# Reworking an antibody Fv against a GNAT family protein

The target is a GNAT family protein from Micrococcaceae, possibly one domain of a longer chain: MEVLHAATRHVFTSMQQVDRFEGQTREDNIAMRRTFLKCGWVKEAHYREGWPVEGGEPLASVAYAILRRDWETGRTTTFVWEDLVL

The starting antibody Fv, heavy chain (H:) and light chain (L:), with residues counted sequentially along each chain: VH: EVQLVESGPALVKPTQTLTLTCSFSGFSFSTIDVDVSWIRQPPGKALEWLALIDHYRTPAYITYSSSLKTRLTISKDTSKSQVVLTMTNMDPVDTATYYCARTRLDIFEMAIFIDLWGRGTLVTVSS VL: QPVLTQPPSASGTPGQRVTISCSGSSSDPRIYSVSWYQQVPGTAPKLLIYGGSNRPSGVPDRFSGSKSATSASLAISGLQSEDEADYYCAALLNPNIIEPVFGGGTKLTVL

Modelled complex:
Amino acid sequence: MEVLHAATRHVFTSMQQVDRFEGQTREDNIAMRRTFLKCGWVKEAHYREGWPVEGGEPLASVAYAILRRDWETGRTTTFVWEDLVL
Amino acid sequence: EVQLVESGPALVKPTQTLTLTCSFSGFSFSTIDVDVSWIRQPPGKALEWLALIDHYRTPAYITYSSSLKTRLTISKDTSKSQVVLTMTNMDPVDTATYYCARTRLDIFEMAIFIDLWGRGTLVTVSS
Amino acid sequence: QPVLTQPPSASGTPGQRVTISCSGSSSDPRIYSVSWYQQVPGTAPKLLIYGGSNRPSGVPDRFSGSKSATSASLAISGLQSEDEADYYCAALLNPNIIEPVFGGGTKLTVL
Repeated sequence: MEVLHAATRHVFTSMQQVDRFEGQTREDNIAMRRTFLKCGWVKEAHYREGWPVEGGEPLASVAYAILRRDWETGRTTTFVWEDLVL
Repeated sequence: EVQLVESGPALVKPTQTLTLTCSFSGFSFSTIDVDVSWIRQPPGKALEWLALIDHYRTPAYITYSSSLKTRLTISKDTSKSQVVLTMTNMDPVDTATYYCARTRLDIFEMAIFIDLWGRGTLVTVSS
Repeated sequence: QPVLTQPPSASGTPGQRVTISCSGSSSDPRIYSVSWYQQVPGTAPKLLIYGGSNRPSGVPDRFSGSKSATSASLAISGLQSEDEADYYCAALLNPNIIEPVFGGGTKLTVL
């Protein structure tokens, strides 16, 4: 029924060597971004101009992923969005 | 038939806390593509969104109107198909019709929108 | 407070085409996930358009929507007397926060 749950279950049960499952969406697909979050996925990337738009300015692509260990435990492993201080 | 029904008091005194319940029937709100919203409309004035609650996961994702968030609390009981809104420190300016609403997520159209509204309940705040 | 701007009123005669605009502000110019609602006085709002241009089943095809990055438009063709109502746009103004905002509403009069 929920395509994202079904796909995650399929990947982690059928592909035992896979430890993370990633999806991308356009930054303005807020419905998909909320759906990822509801499933316990974590935003991991923002690709500036990574999504071409016909007849307009390119938009960012955003990536979300779920880890096998989090899928198995029901936890959400997060990280702090930081970079080197110059 | 699919319905949302608001219930709560018609009259509230200033400073009191308003509690409204939204009851659903005709389907489950526990699908990934459904949220519940509360919206109000003062007589003769525009619609104002108040709160959004996820009806799929536990704990729920909740968003409040940034201007009212210190006065609002929203919760859900998925086993009863209910959402409850609480608004503290009511004032005559809060007199409005209060709606609960089914909010949909459409990942293909990249859209978040209200596809079903309750009939609304008028709440008057007066001494 | 975030603002979506609509004209406060619009009018037309039966059979005409009327448009109603909805736009972001100078501080929050971009709008996301636009939807339109019709409210006949004394009743709850009803969905007309979602995702900028999509019409749900049961809404007549004389209602149409269009959208740019900063504005949206509802068009009503073949205007009918029952189209006399209040019309609201709704959108998100920040793609990272799901806090819907309604426009101020447009009262449509059919002359």

Every structure and every outcome below is computed by a prediction model, and no experiment has confirmed any of them.

Step 1. What H:I107V does to predicted binding is leave it about as it is, so the incumbent remains the starting design. Residue 107 sits in the third heavy-chain loop, where the isoleucine rests against the target's A31 and M32 while its backbone hydrogen-bonds to N29. The valine keeps all of that and also reaches the target's M1, while nearby H:L105 loses its contact with A31. Valine is only slightly smaller than isoleucine and just as greasy, which probably explains why so little changes.

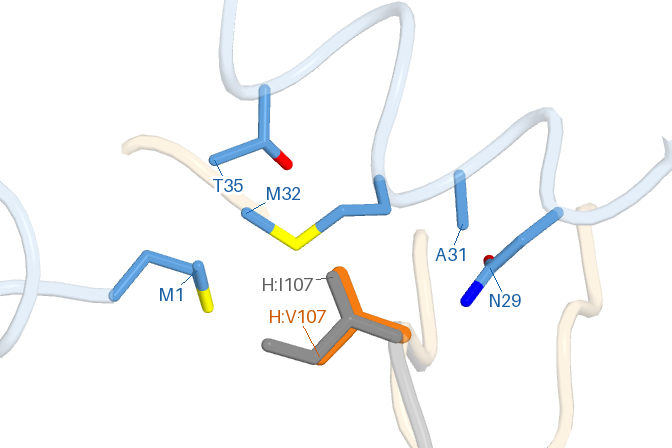
H:I107V, with the old side chain in gray, the new one in orange and the target's M1, N29, A31, M32 and T35 in blue. Here and below, any dashes link polar atoms that lie close in one sampled model; only those that persist from model to model count as bonds in the text.

Step 2. Variant H:D54E + H:L105W + H:D106G behaves, in the model, as a severely compromised binder, and the incumbent stays. In the incumbent, H:D54 in the second heavy loop lies against the target's K38. In the third loop, H:L105 nestles against A31 and R34, while H:D106 only grazes A31. None of the three replacements gets a reliable placement, so their new contacts can't be read. The tryptophan is much bulkier than the leucine it replaces and may not fit, but with three substitutions made together the blame can't be assigned.

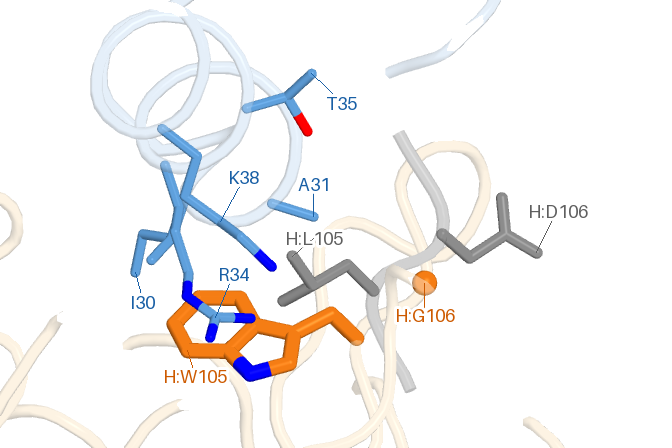
H:L105W and H:D106G, drawn with the target's I30, A31, R34, T35 and K38.

Step 3. As a variant of the incumbent, H:D35N is predicted to be a far weaker binder of the target, and it is not kept. H:D35, in the first heavy loop, forms salt bridges with two positively charged target residues, R34 and K38. Asparagine is nearly the same size as aspartate but carries no charge. Because this substitution is made alone, the loss belongs to it, and the missing negative charge is the likely reason. The model gives no trustworthy position for the asparagine, so whatever contacts remain are unknown.

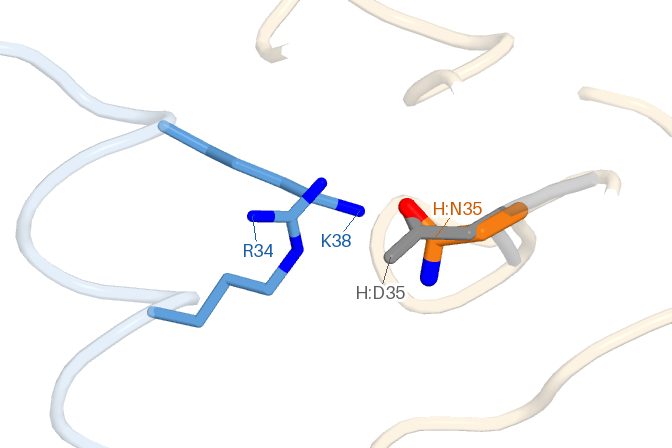
H:D35N laid onto the earlier design's pose, with the target's R34 and K38.

Step 4. What is modeled here is H:I112T, and it appears to impair predicted binding severely, leaving the incumbent unchanged. H:I112 lies near the end of the third heavy loop and presses against the target's I30 and A31, two nonpolar residues. Threonine is smaller and brings a polar hydroxyl to a greasy spot, so weaker hydrophobic contact is a reasonable inference. The model doesn't place the new side chain with confidence, so that loss can't be seen directly.

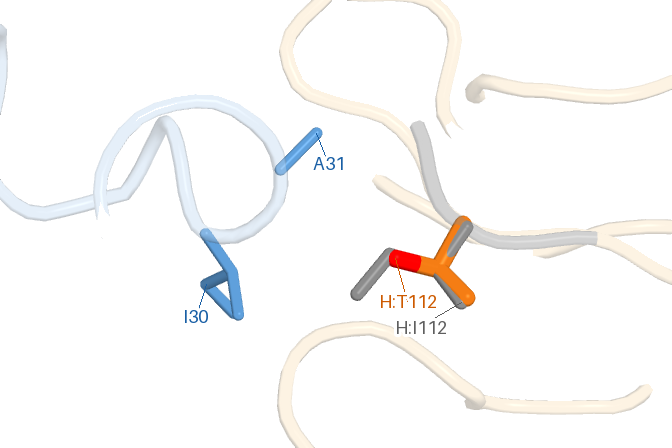
H:I112T laid onto the earlier design's pose, with the target's I30 and A31.

Step 5. For the binder in complex with the target, H:Y61L + H:D106H + H:M110L is predicted to be a strongly affinity-reducing change, and it is dropped. H:Y61, in the second heavy loop, uses its side chain to hydrogen-bond to the backbone of the target's L37, and it also lies against L37 and K38. In the third loop, H:D106 only brushes A31, and H:M110 sits against R26 and N29. Leucine at 61 has no hydroxyl and cannot make that hydrogen bond, which may contribute. The new contacts are unreadable, and the three effects cannot be separated.

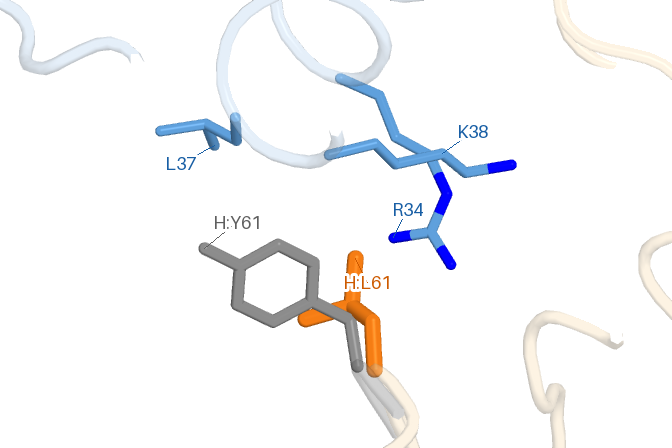
H:Y61L laid onto the earlier design's pose, with the target's R34, L37 and K38.

Step 6. What H:L105R does to predicted binding is weaken it drastically, so the incumbent holds. This is the third-loop leucine that touches the target's A31 and R34, now changed on its own. Arginine replaces a nonpolar side chain with a long, positively charged one beside a target residue of the same charge. Repulsion from R34 is a plausible cause, though the arginine has no dependable modelled position to confirm it.

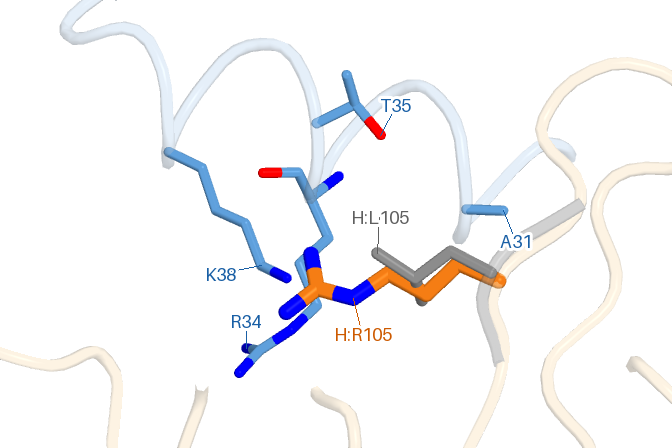
H:L105R laid onto the earlier design's pose, with the target's A31, R34, T35 and K38.

Step 7. Variant H:Y61L + H:L105K + L:I98L behaves as a badly compromised binder in the predictions, and the incumbent is unchanged. The incumbent's H:Y61 hydrogen-bonds to the backbone of L37, H:L105 touches A31 and R34, and L:I98, in the third light-chain loop, lies against I30 and R34. None of the replacements is placed reliably. Lysine at 105 again brings positive charge close to R34, which agrees with step 6, but this trio cannot show how much each substitution costs.

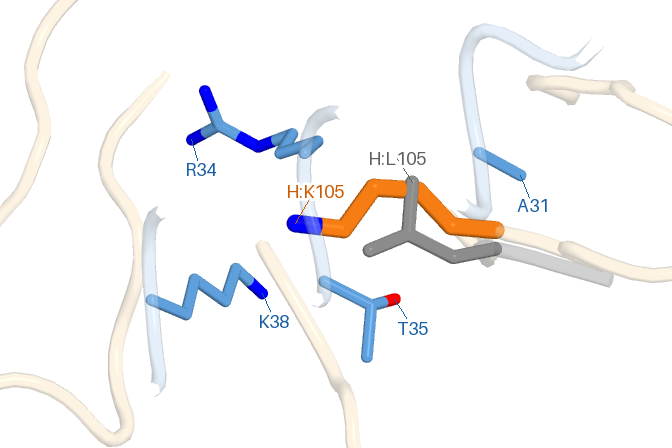
H:L105K laid onto the earlier design's pose, with the target's A31, R34, T35 and K38.

Step 8. As a variant of the incumbent, H:L52F + H:I107F + L:L92Q is predicted to be a much weaker binder of the target, and it goes no further. Before the change, H:L52 in the second heavy loop makes only marginal contact with R34. H:I107 covers A31 and M32 while its backbone bonds to N29, and L:L92 in the third light loop rests on I30. Phenylalanine at 107 is much larger than isoleucine and may crowd this surface. Still, glutamine also puts a polar group next to I30, and no new contacts can be read, so the cause stays open.

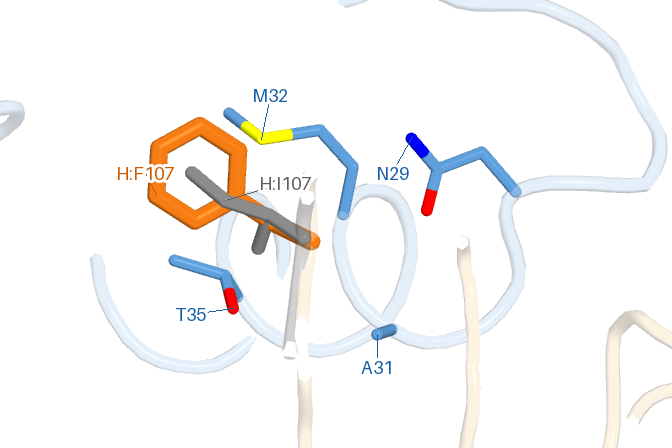
H:I107F laid onto the earlier design's pose, with the target's N29, A31, M32 and T35.

Step 9. What is modeled here is H:Y56R, and it appears to impair predicted binding heavily, so the incumbent remains. H:Y56, in the second heavy loop, hydrogen-bonds to the target's H5 and lies against both H5 and K38. Arginine removes the aromatic ring and adds a positive charge beside the positively charged K38. That clash of like charges is a likely reason, and as the only substitution it accounts for the whole drop. Its own contacts can't be resolved.

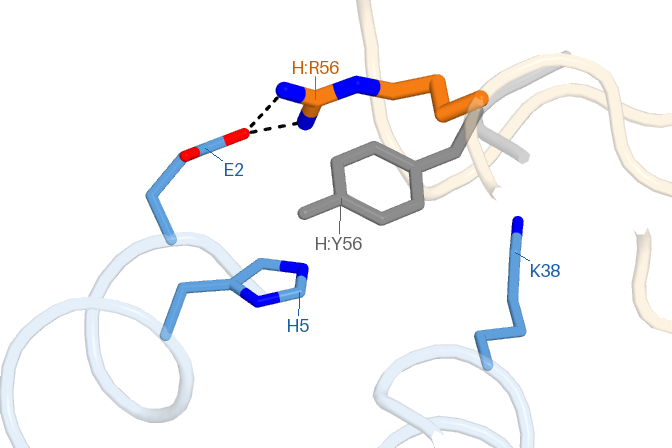
H:Y56R, with the target's E2, H5 and K38.

Step 10. For the binder in complex with the target, H:T103V + H:I107V + L:I98V is predicted to be an affinity-enhancing change, and all three substitutions carry forward in a new incumbent. H:T103 has no steady target contact before or after. H:V107 touches M1, A31 and M32 and keeps its backbone hydrogen bond to N29, while L:V98 makes lighter contact with I30 and R34 than isoleucine did. Since H:I107V alone changes little in step 1, it probably isn't sufficient by itself. The contacts don't explain the gain, and no single substitution can claim it.

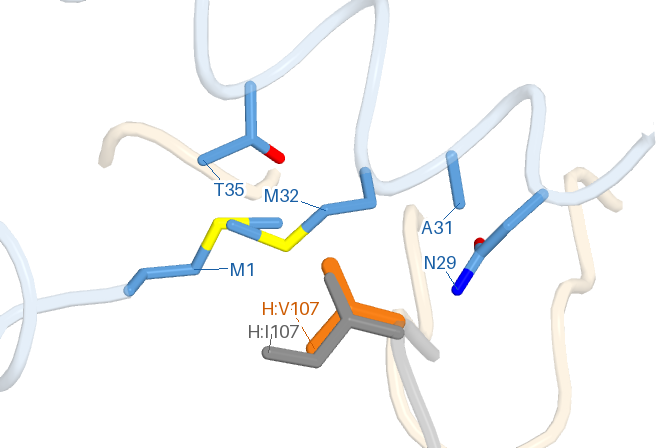
H:I107V within the three-substitution variant, with the target's M1, N29, A31, M32 and T35.

Step 11. What H:D106W does to predicted binding is weaken it drastically, and the incumbent from step 10 stays. H:D106 sits in the third heavy loop with only slight contact to A31. Tryptophan is far larger than aspartate and carries no charge. Its bulk may disturb the loop around it, since there is little direct contact to lose. The model offers no firm position for the new ring, so this remains an inference.

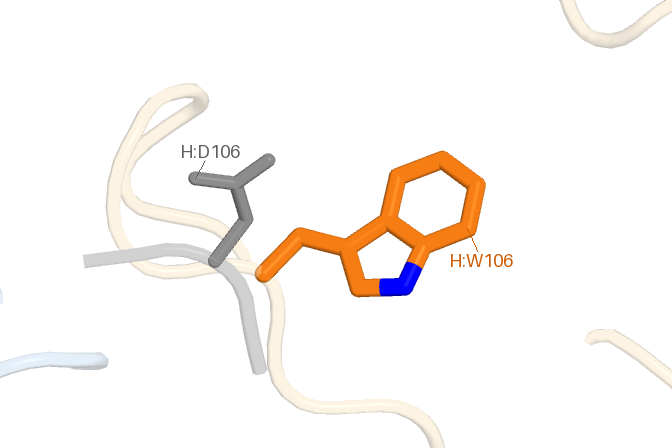
H:D106W, with no target residue close enough to be drawn.

Step 12. Variant H:H55G behaves as an improved binder in the predictions, and it joins the incumbent. Residue 55 is in the second heavy loop, between H:D54 and H:Y56, both of which touch the target. Neither the histidine nor the glycine makes steady contact itself, so the contacts leave the gain unexplained. Glycine has no side chain and gives a backbone more freedom, which might let the loop settle differently, but nothing in the modelled contacts proves it.

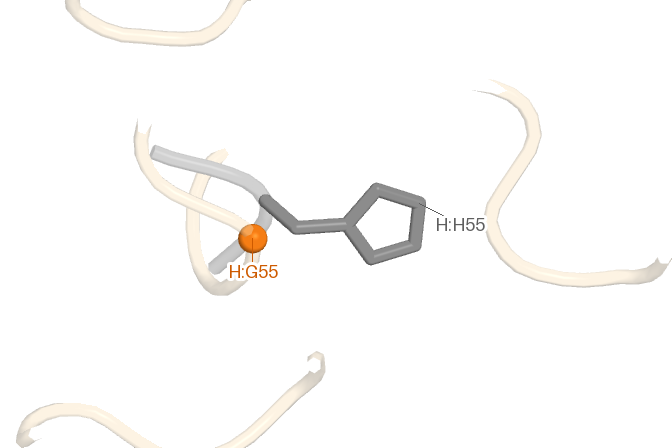
H:H55G, with no target residue close enough to be drawn.

Step 13. As a variant of the incumbent, H:R104K is predicted to be about as effective a binder of the target, so the incumbent is left as it was. Residue 104, early in the third heavy loop, has no steady target contact with either side chain. Both are long and positively charged, which fits the small effect. Elsewhere, H:L105 regains contact with A31 and L:R30 forms a salt bridge with the target's E57, yet these additions bring no clear predicted benefit.

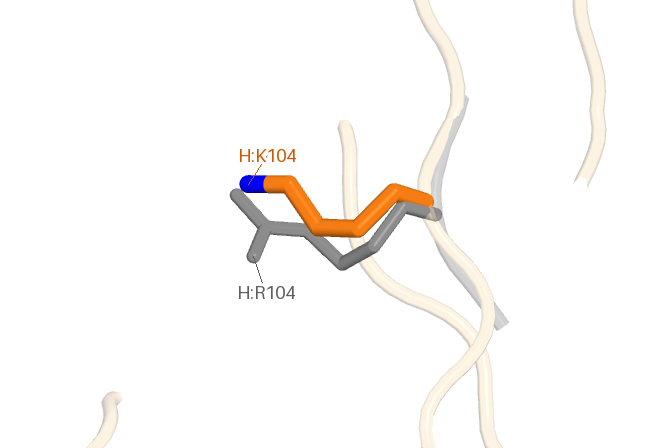
H:R104K, with no target residue close enough to be drawn.

Step 14. What is modeled here is H:R57Y + H:Y61I + H:V107Y, and it appears to impair predicted binding severely, so the incumbent stays. This time the new contacts are visible. H:Y57 keeps touching K38 and adds side-chain hydrogen bonds to the backbone of L37, K38 and G40. H:I61 still touches K38 but loses the tyrosine's hydrogen bond to L37 and its contact there. H:Y107 keeps the earlier contacts and adds T35. On balance the contact list grows, so it doesn't explain the large drop, and the substitutions can't be told apart.

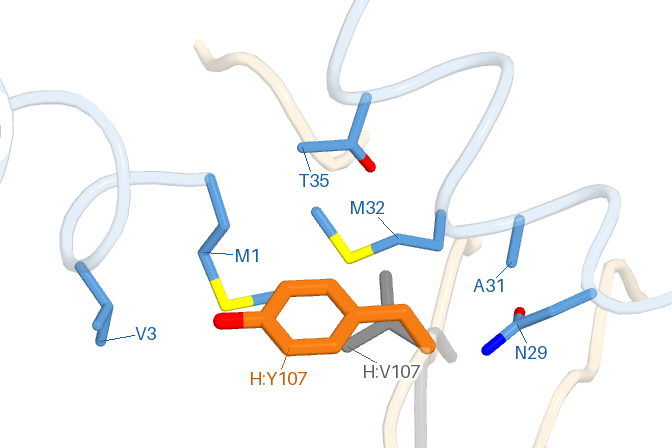
H:V107Y, with the target's M1, V3, N29, A31, M32 and T35.

Step 15. For the binder in complex with the target, H:I32L + H:I112W + L:Y32L is predicted to be an affinity-reducing change, and it is set aside. In the first heavy loop, leucine at 32 keeps its contacts with M1 and K38 and the backbone hydrogen bond to K38, but trades T35 for C39. H:W112 loses the isoleucine's hold on I30 and A31. L:L32, in the first light loop, keeps D28 but loses I30, and L:P95 lets go of I30 too. H:L105 gains A31. Reduced nonpolar contact around I30 is the likeliest reason, shared among the three.

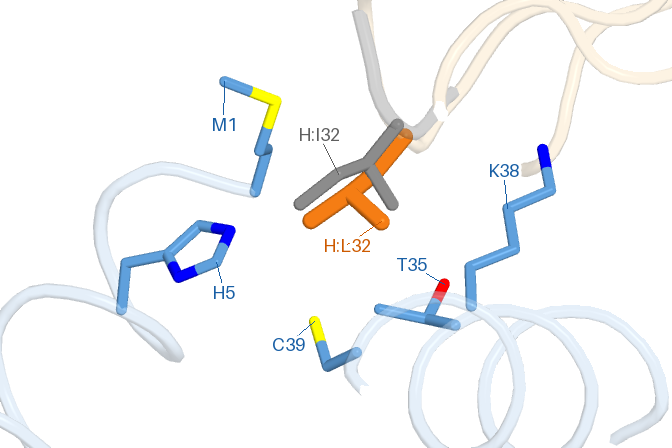
H:I32L, with the target's M1, H5, T35, K38 and C39.

Step 16. What L:V98R does to predicted binding is weaken it drastically, and the incumbent remains. The valine, in the third light loop, makes only light contact with the target's I30 and R34. Arginine is longer and positively charged, so it may repel R34, much as a positive charge at H:105 might. The model can't fix its position, but the substitution stands alone, so the large loss is its own.

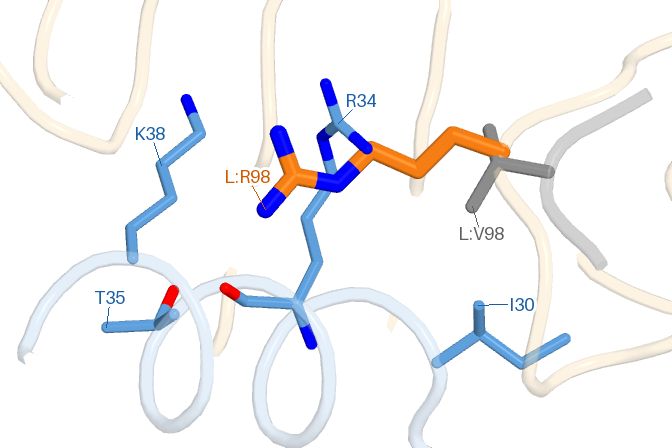
L:V98R laid onto the earlier design's pose, with the target's I30, R34, T35 and K38.

Step 17. Variant L:I97V behaves, in the predictions, as a binder roughly equivalent to the incumbent, which is kept. Residue 97 is next to L:V98 in the third light loop, but neither isoleucine nor valine makes steady contact with the target there. The two side chains are similar in shape and equally nonpolar, so a small effect is unsurprising.

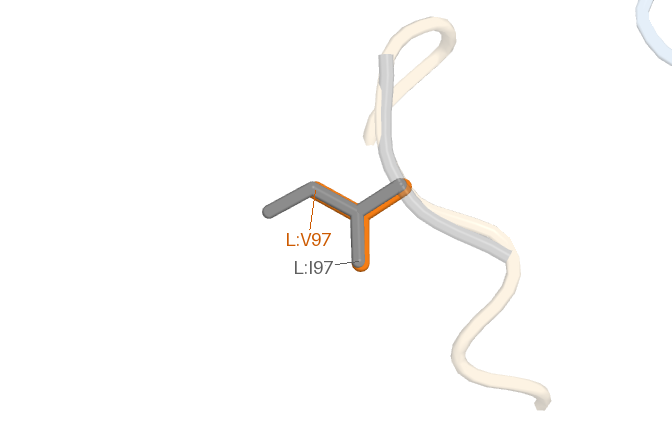
L:I97V, with no target residue close enough to be drawn.

Step 18. As a variant of the incumbent, H:A111F is predicted to be a far weaker binder of the target, and it is not adopted. H:A111 sits beside H:I112 in the third heavy loop and barely meets the target's A31. Phenylalanine is much larger, and the likely problem is a lack of room for it. No reliable placement is available to show where the ring would go.

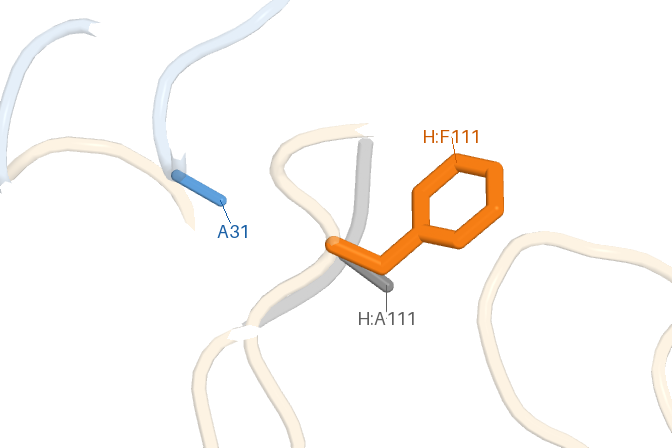
H:A111F laid onto the earlier design's pose, with the target's A31.

The overall best is therefore the design from step 12, which carries H:H55G + H:T103V + H:I107V + L:I98V. It is predicted to be a far better binder than the starting design, with moderate confidence in its modelled interface: VH: EVQLVESGPALVKPTQTLTLTCSFSGFSFSTIDVDVSWIRQPPGKALEWLALIDGYRTPAYITYSSSLKTRLTISKDTSKSQVVLTMTNMDPVDTATYYCARVRLDVFEMAIFIDLWGRGTLVTVSS VL: QPVLTQPPSASGTPGQRVTISCSGSSSDPRIYSVSWYQQVPGTAPKLLIYGGSNRPSGVPDRFSGSKSATSASLAISGLQSEDEADYYCAALLNPNIVEPVFGGGTKLTVL

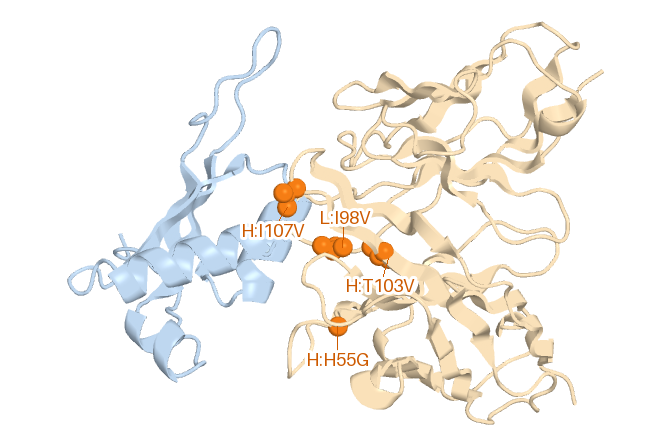
The whole final complex, with the target in pale blue, the binder in pale orange and the side chains that differ from the start as orange spheres.

What this target wants from a binder, according to the predictions, is negative charge and nonpolar surface, each in its place. The site centers on a helical stretch from I30 to C39, where R34 and K38 supply positive charge and I30 and A31 offer a greasy patch.

The clearest charged position is H:35, where the predictions favor aspartate facing R34 and K38, and even neutral asparagine costs a great deal. H:56 favors tyrosine near H5 and K38 over arginine. Tyrosine at H:61 reaches the backbone of L37, but its replacements were only tried alongside others, so its importance is likely rather than shown.

Against the nonpolar patch, H:112 favors isoleucine over threonine; tryptophan there appears only in a weaker combination. H:105 favors leucine, and arginine is strongly disfavored. H:107 accepts isoleucine or valine, while the aromatic replacements appear only in combinations that fail badly. L:98 tolerates valine within an improved trio but not arginine.

Two positions with little target contact still matter: large aromatic side chains at H:106 and H:111 are predicted to be very costly. Other positions away from the target are more forgiving, with H:R104K and L:I97V changing little and glycine at H:55 helping for reasons the contacts don't reveal.

The predictions therefore favor keeping the aspartate at H:35, keeping the contacts around I30 and A31 nonpolar and well fitted, and avoiding added positive charge near R34 and K38. They also caution against judging a design by its contact list alone, since step 14 gains contacts and still falls far behind.